# Reshaping a nanobody's loops against a Clostridium nuclease domain

A glutamine on one of the target's helices stood out in this site, where it met both CDR1 and CDR2 of the starting nanobody. The target was a Clostridium protein containing a Phage-Barnase-EndoU-ColicinE5/D-RelE like nuclease 3 domain, and the sequence shown may be just one domain of it. All structures and binding outcomes here were computed, not measured.

Target sequence: MLIKDYTEDQIKGLIKIIKDCVCDARYTISLDDNKIENLQFIEEYNINENKRIDILYNIEYTDFCYGLKNMKDGILKNDLYVFCPKRELYNIQGKKELIDIYLKFSIIRNECEEYKVIVSLHKRNKPITYIFRHGTQKLEKEG

Starting nanobody: QVQLVESGGGLVQPGRSLRLSCAASGYDVIDYWMAWYRQAPGKQRELVASIFGLEFTTYADSVKGRFTISRDNGKNTVYLQMNSLKPEDTAVYYCNVIGLDYWGQGTQVTVSS

Predicted starting complex, target first:
């Protein structure tokens, strides 16, 4: 259940909430037992906490792809938000690679009514579209 | 079960005010993008205002400064205060969670002299 009818202003506001949470250490990285891609990504690129913070804090609204409606047993759960920023990362062999990183956010409230973000991240493994990118790919030089 | 009930529409003269209500059940409105949409005859449904979380709100340019979206978490209800109404605001108004593909009957707002 993909949600693509967000406005630019809504996504900018969402990003502010996410970045405030990251800045205030009100976030958790979700490593699902069934998500081998998360563990492989972390190991392939040595994704430590500083790298995770850098990836998260530098997202832009043009990285936004879509939302996901989350329903379980007829009960509406918190929506999920997908971004796919591009980052230069070094792999474990020291080679620099340009990687599309699939980021999925859930925003919940803690007991003090403050926002907390749960994030899942892995290397993009499927085609993805960006709803706020309108760039025409220009032909590079012949080489 | 998720339910949304719109109310508060009516016939008013230009320059007057109306307050629309959206009572929700089955979930907490503070946890979602709640939005008001409107659809005039022969036109596409358009986003009018949205609210998420503690106080993040957005407005369509055509209503900015005249309409205010708000929420009462104790009543699990979202409101649209519509001031300085114009004939161009005439439409059926719908409340929804952004991305939900179910639409109620809405509430009719008619601005006419």
């Amino acid at each position: 259940m993909l949600i693509k009818d967000y406005t630019e202003d809504q996504i900018k506001g969402l990003i502010k909430i996410i970045k405030d949470c990251v800045c205030d250490a009100r976030y958790t990285i979700s490593l699902d037992d069934n998500k081998i891609e998360n563990l492989q990504f972390i190991e392939e690129y040595n994704i430590n906490e500083n790298k995770r913070i850098d990836i998260l804090y530098n997202i832009e609204y043009t990285d936004f792809c879509y939302g996901l409606k989350n329903m379980k047993d007829g009960i509406l759960k918190n929506d999920l938000y997908v971004f796919c920023p591009k980052r230069e990362l070094y792999n474990i062999q020291g080679k620099k690679e340009l990687i599309d990183i699939y980021l999925k956010f859930s925003i919940i409230r803690n007991e003090c009514e403050e926002y907390k973000v749960i994030v899942s991240l892995h290397k993009r493994n499927k085609p993805i579209t960006y709803i706020f990118r309108h760039g025409t790919q220009k032909l590079e030089k012949e080489g | 079960q998720v339910q949304l009930v719109e109310s508060g529409g009516g016939l008013v003269q230009p320059g007057r005010s109306l307050r629309l209500s959206c009572a929700a059940s089955g979930y907490d409105v503070i946890d979602y993008w709640m939005a008001w949409y409107r659809q005039a005859p022969g036109k596409q449904r358009e986003l009018v205002a949205s609210i998420f979380g503690l106080e993040f709100t957005t407005y369509a340019d055509s209503v900015k400064g005249r309409f205010t979206i708000s929420r009462d978490n104790g009543k699990n209800t979202v409101y649209l205060q519509m001031n300085s109404l114009k004939p161009e605001d005439t439409a059926v108004y719908y409340c929804n969670v952004i991305g939900l593909d179910y639409w109620g009957q809405g509430t009719q707002v008619t601005v006419s002299s």

Residues were numbered sequentially along each chain, without an antibody numbering scheme. That glutamine was the target's Q10. Every mutation was made in the binder, and each variant was built on and compared with the running best, initially the starting design.

## D to S at position 31

The binder's D31, in CDR1, formed a salt bridge with the target's R109. Introducing serine kept the predicted affinity about the same, so the starting design stayed. S31 only grazed the target's N78. The binder's L54 lost a backbone hydrogen bond to the target's Y115, while its F56 reached the target's K16 and I17. The salt bridge seemed dispensable, though these shifts may have masked its loss.

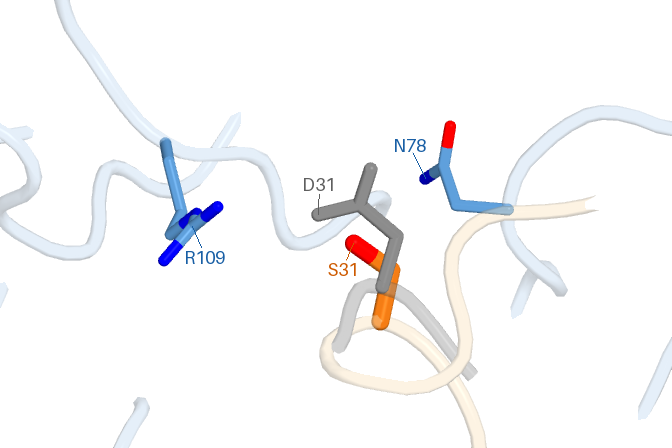
D to S at position 31 near the target's N78 and R109, with the old side chain gray, the new one orange and target residues blue. Throughout, dashed lines are the polar contacts of just the one model drawn; only those that persist from model to model count as bonds in the text.

## W to Y at position 33 and G to W at position 99

The binder's W33, in CDR1, lay against the target's Y6, Q10 and Y81, while G99, in CDR3, brushed the target's I3 and K69. The predicted consequence for complex formation was a loss, and the pair was dropped. No reliable pose emerged. Either the added hydroxyl at 33 or the bulk at 99 could have been responsible.

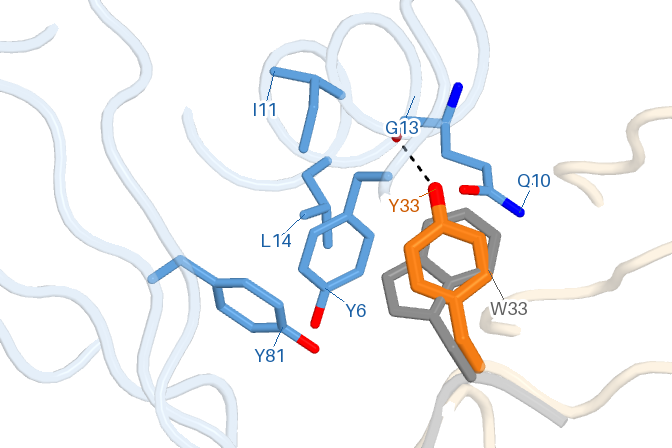
W to Y at position 33 among the target's Y6, Q10, L14 and Y81.

## G to E at position 99

Here the binder's G99, with its faint contact to the target's I3 and K69, was changed alone. Glutamate appeared severely detrimental to predicted binding and was discarded. The model could not place this variant with confidence. Perhaps the loop needed glycine's flexibility, or the target's nearby D5 and D79 repelled the acid.

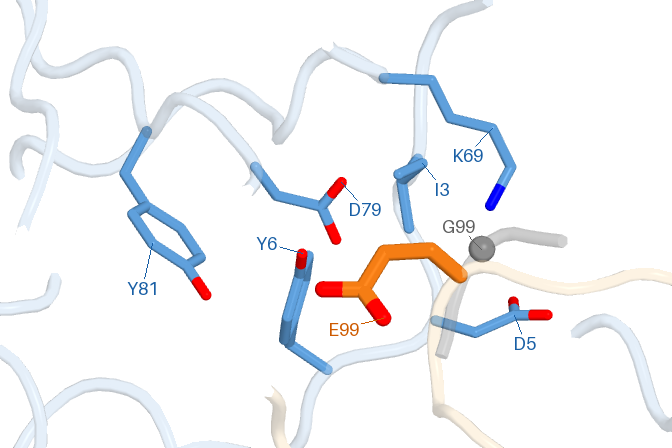
G to E at position 99 near the target's I3, D5, K69 and D79.

## V to I at position 29

The binder's V29, in CDR1, had no steady contact with the target. Isoleucine was worth a look because it hardly moved predicted binding, leaving the running best in place. I29 made no lasting contact either, so its extra carbon probably had nothing to offer the interface.

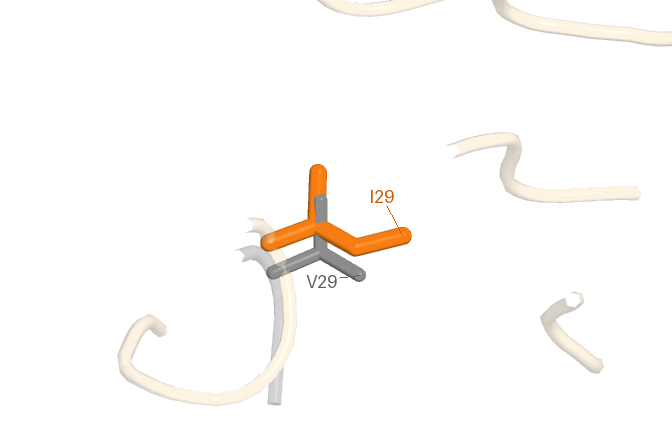
V to I at position 29, with no target residue close enough to draw.

## L to R at position 100

The binder's L100, in CDR3, just reached the target's K69. The model's guess was that arginine strengthened binding, and this variant became the running best.

R100 lay along the target's K69 and formed a salt bridge with its D79. The backbone hydrogen bond to K69 passed from the binder's I98 to G99, while I98 and F56 gained contact with the target's D5 and D9, respectively. A long, positive side chain probably suited this spot because it could reach past the lysine to the acid.

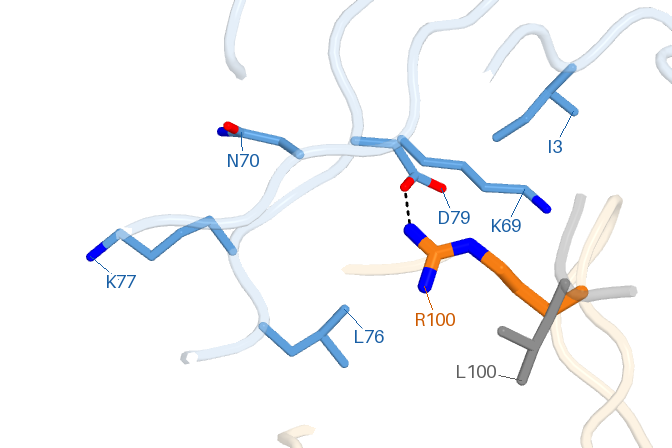
L to R at position 100 beside the target's K69, L76 and D79.

## F to L at position 52 and F to W at position 56

In the binder's CDR2, F52 covered the target's L14, I17, I107 and Y115, and F56 rested on its D9, Q10 and G13. With both mutations, the complex was expected to be less stable, so neither was kept. L52 retained only the target's I17. W56 stayed against G13 and hydrogen-bonded to the D9 backbone. Reduced hydrophobic coverage was a plausible cause, but the mutations' effects could not be separated.

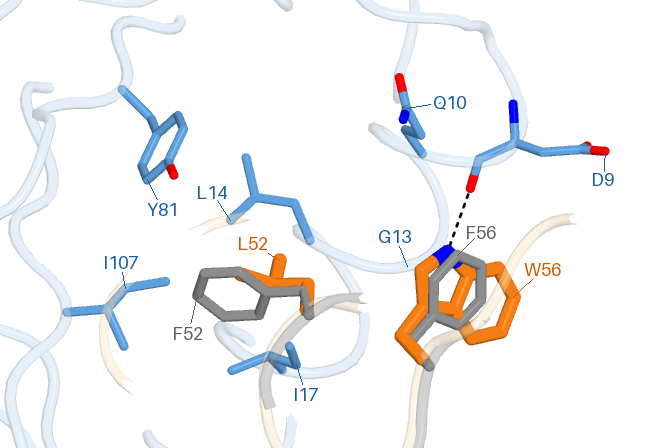
F to L at position 52 and F to W at position 56, with the target's D9, G13, L14, I17 and I107.

## R to M at position 100

The binder's R100 leaned on the target's K69 and paired with its D79. Introducing methionine lowered the predicted affinity, and arginine stayed. M100 touched the target's L76 instead, and the backbone bond to K69 returned to the binder's I98. A new hydrogen bond from the binder's W33 to the target's Y81 did not compensate. Length without charge seemed insufficient.

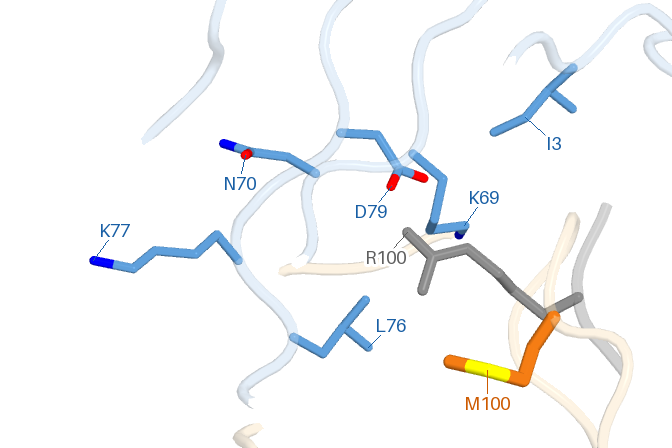
R to M at position 100 near the target's K69, L76 and D79.

## I to S at position 30

The binder's I30, in CDR1, rested against the target's R109. Serine made no real difference to predicted complex formation and was not carried forward. S30 hydrogen-bonded to the same arginine. Since arginine offers both a hydrocarbon stem and a polar tip, one contact may simply have replaced the other.

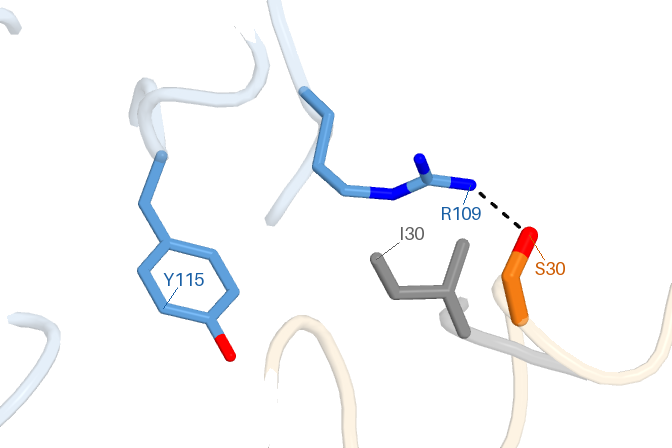
I to S at position 30 beside the target's R109 and Y115.

## W to Q at position 33

The binder's W33 sat against the target's Y6, Q10 and Y81. Glutamine appeared highly detrimental to predicted binding and was rejected. No dependable pose was found. A flexible, polar side chain was probably a poor substitute for a flat ring beside the target's tyrosines.

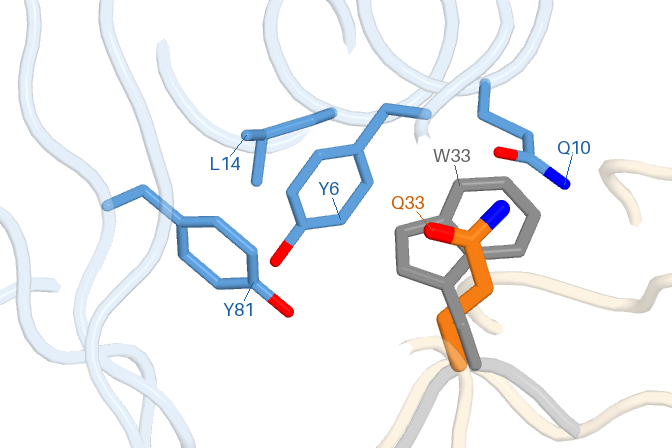
W to Q at position 33 among the target's Y6, Q10, L14 and Y81.

## G to Y at position 53

The binder's G53, in CDR2, made a backbone hydrogen bond to the target's Y115. Tyrosine was worth a look because it impaired predicted binding, so glycine stayed. Y53 actually contacted the target's I17, I107 and Y115 and hydrogen-bonded to its Y81. However, the binder's Y32 and I98 lost touch with the target's D79 and D5, respectively. The large ring may have nudged the other loops out of place.

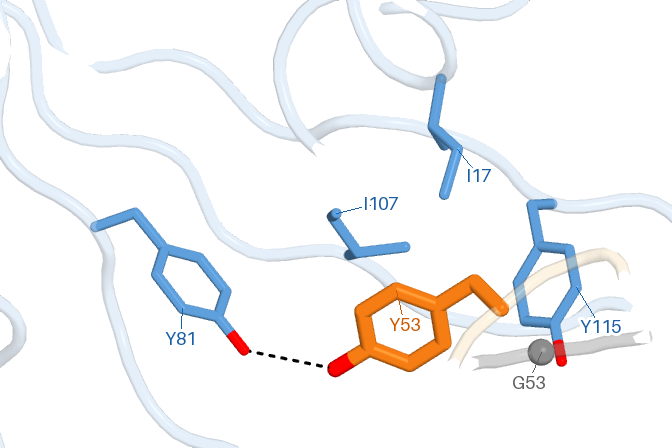
G to Y at position 53 with the target's I17, Y81, I107 and Y115.

## F to S at position 52

The binder's F52 spanned the target's L14, I17, I107 and Y115. The model's guess was that serine weakened binding, and it was set aside. The nanobody adopted a different pose, with S52 only skimming the target's N78. This suggested that the phenyl ring helped hold CDR2 on the hydrophobic patch.

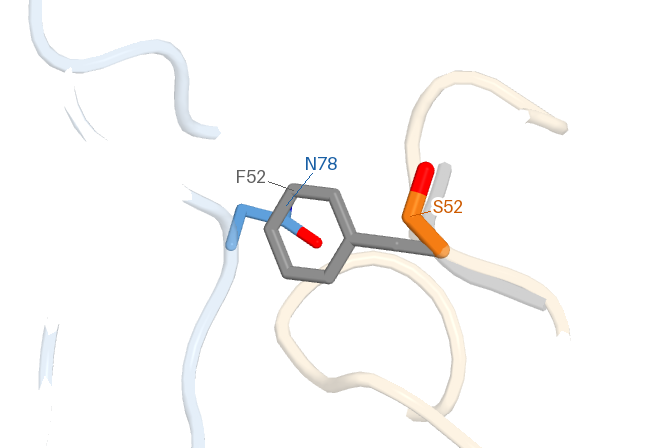
F to S at position 52 near the target's N78, with the old binder laid onto the new pose.

## R to T at position 100

The binder's R100 ran past the target's K69 to its D79. With threonine there, the complex was expected to be far less stable, so arginine remained. T100 still touched K69, but the salt bridge vanished. The binder's I98 also left the target's D5 and took back the K69 backbone bond from G99. Threonine probably lacked both the necessary reach and the charge.

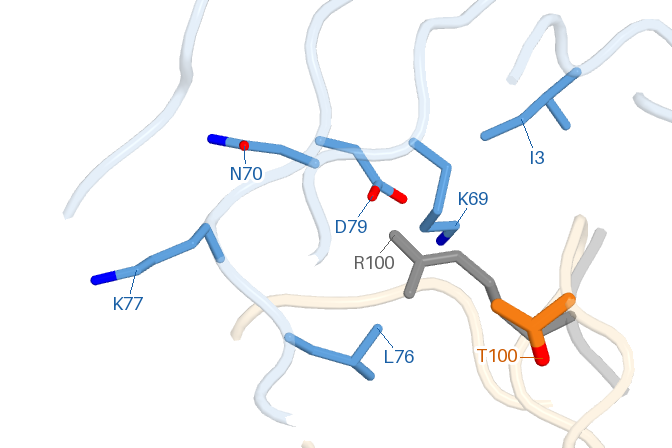
R to T at position 100 near the target's K69 and D79.

## S to L at position 50

The binder's S50, in CDR2, hydrogen-bonded to the target's Q10. Introducing leucine sharply lowered the predicted affinity, and serine was retained. The pose became uncertain. Leucine's side chain could not make that bond and may also have crowded the glutamine.

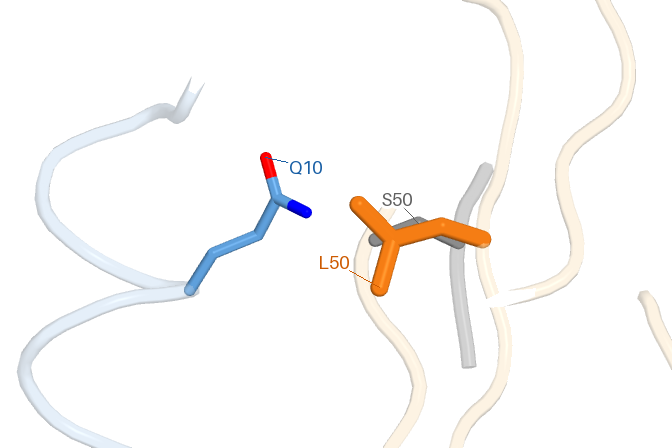
S to L at position 50 beside the target's Q10.

## W to H at position 33 and F to S at position 56

The binder's W33 contacted the target's Y6, Q10 and Y81, and F56 lay over its D9, Q10 and G13. The predicted consequence was a large loss in complex formation, and the pair was discarded. No trustworthy pose was obtained. Both mutations made an aromatic residue smaller and more polar, so either could have loosened the hold around the target's Q10.

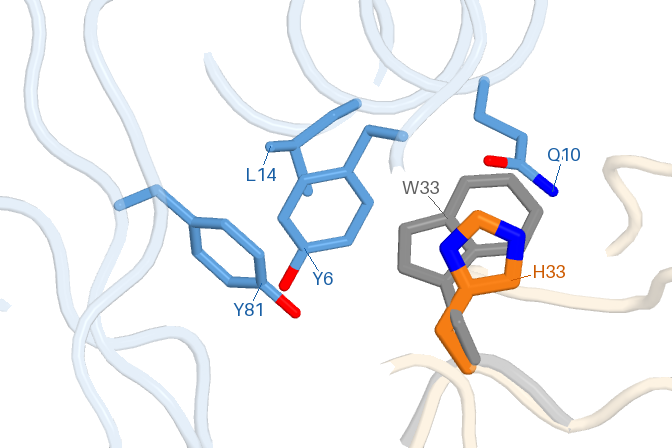
W to H at position 33 near the target's Y6, Q10 and Y81, with the variant laid onto the earlier design's pose.

## W to F at position 33

The binder's W33 still met the target's Y6, Q10 and Y81. Phenylalanine appeared beneficial to predicted binding and joined R100 in the new running best. F33 contacted the target's Y6 and Q10 and added no partner, so the contacts did not explain the gain. A compact, wholly nonpolar ring may have fitted better, consistent with the setbacks in variants carrying glutamine, histidine or tyrosine here.

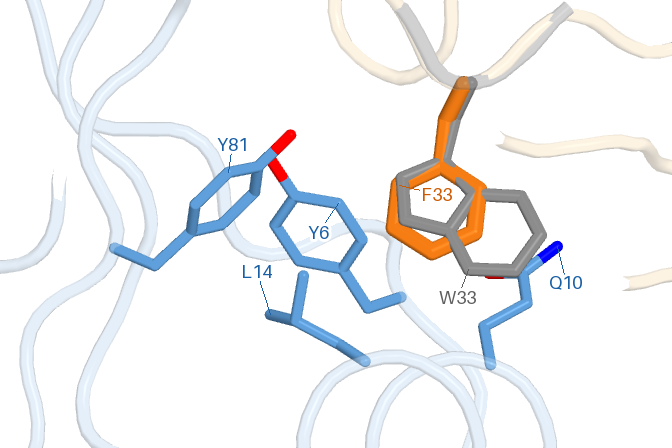
W to F at position 33 among the target's Y6, Q10, L14 and Y81.

## D to N at position 31 and G to L at position 53

The binder's D31 touched the target's N78 and formed a salt bridge with its R109, while the backbone of G53 bonded to the target's Y115. The pair was worth a look because it improved predicted binding, and both mutations entered the running best.

N31 kept N78 but gave up the salt bridge. L53 nestled against the target's I17, I107 and Y115, and the binder's F52 gained contact with the target's L14 and Y81. Leucine may have filled the patch more comfortably than tyrosine had, though neither mutation was tested alone.

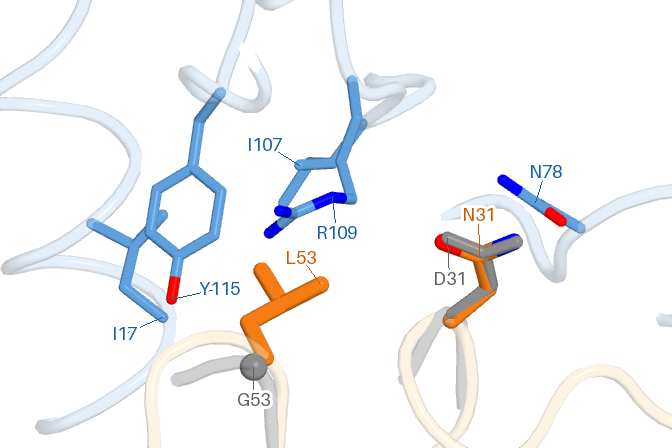
D to N at position 31 and G to L at position 53, with the target's I17, N78, I107, R109 and Y115.

## Y to A at position 32 and R to K at position 100

The binder's Y32, in CDR1, lay against the target's L76, N78 and D79 and hydrogen-bonded to its K77 backbone. The binder's R100 paired with D79 while sitting close to the like-charged K69. The model's guess was that the mutations together greatly weakened binding, and neither was adopted. The variant had no convincing pose. Losing the ring could have mattered, as could lysine's shorter reach, but this pair could not distinguish them.

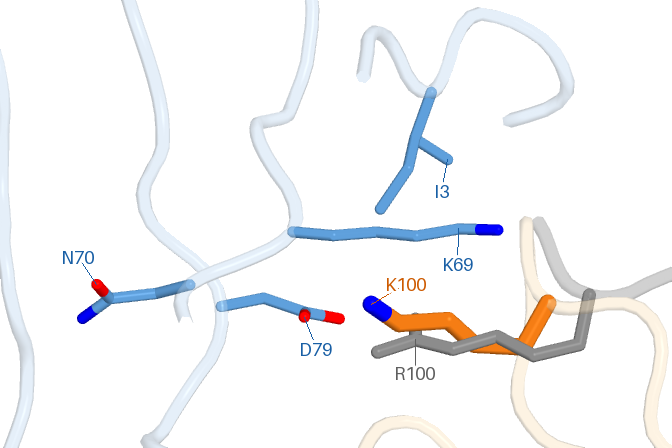
R to K at position 100 near the target's K69 and D79, with the variant laid onto the earlier design's pose.

## The resulting design

The overall best carried D to N at position 31, W to F at position 33, G to L at position 53 and L to R at position 100. It was predicted to bind far better than the start, with a confidently modelled interface.

Final nanobody: QVQLVESGGGLVQPGRSLRLSCAASGYDVINYFMAWYRQAPGKQRELVASIFLLEFTTYADSVKGRFTISRDNGKNTVYLQMNSLKPEDTAVYYCNVIGRDYWGQGTQVTVSS

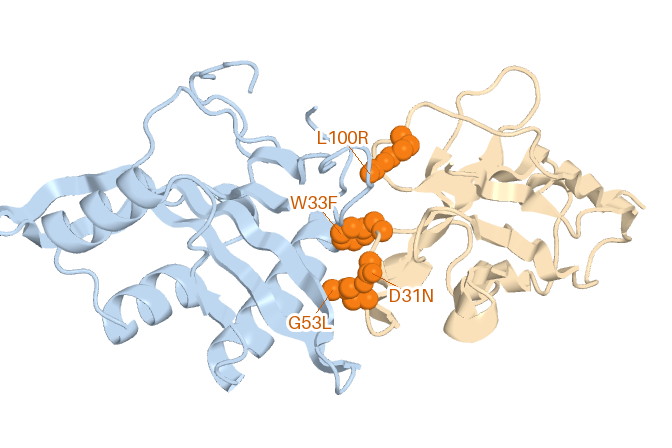
The whole final complex, with the target pale blue, the binder pale orange and side chains that differ from the start as orange spheres.

## What this target wanted from a binder

Around the target's Q10, the predictions favored a compact nonpolar ring at binder position 33, also meeting the target's Y6 and Y81, and a small hydrogen-bonding serine at 50. Over the target's hydrophobic patch of L14, I17, I107 and Y115, they favored phenylalanine at 52, with leucine at 53 supported as part of a pair. Near the target's K69 and D79, they favored glycine at 99 and a long, charged arginine at 100.

The binder's Y32 and F56 also made broad contacts, though neither was mutated alone. Positions 29 to 31 tolerated the changes tried, and a salt bridge to the target's R109 seemed optional. The predictions argued against polar side chains at 33 or 52, leucine at 50, tyrosine at 53, an acid at 99 and uncharged residues at 100.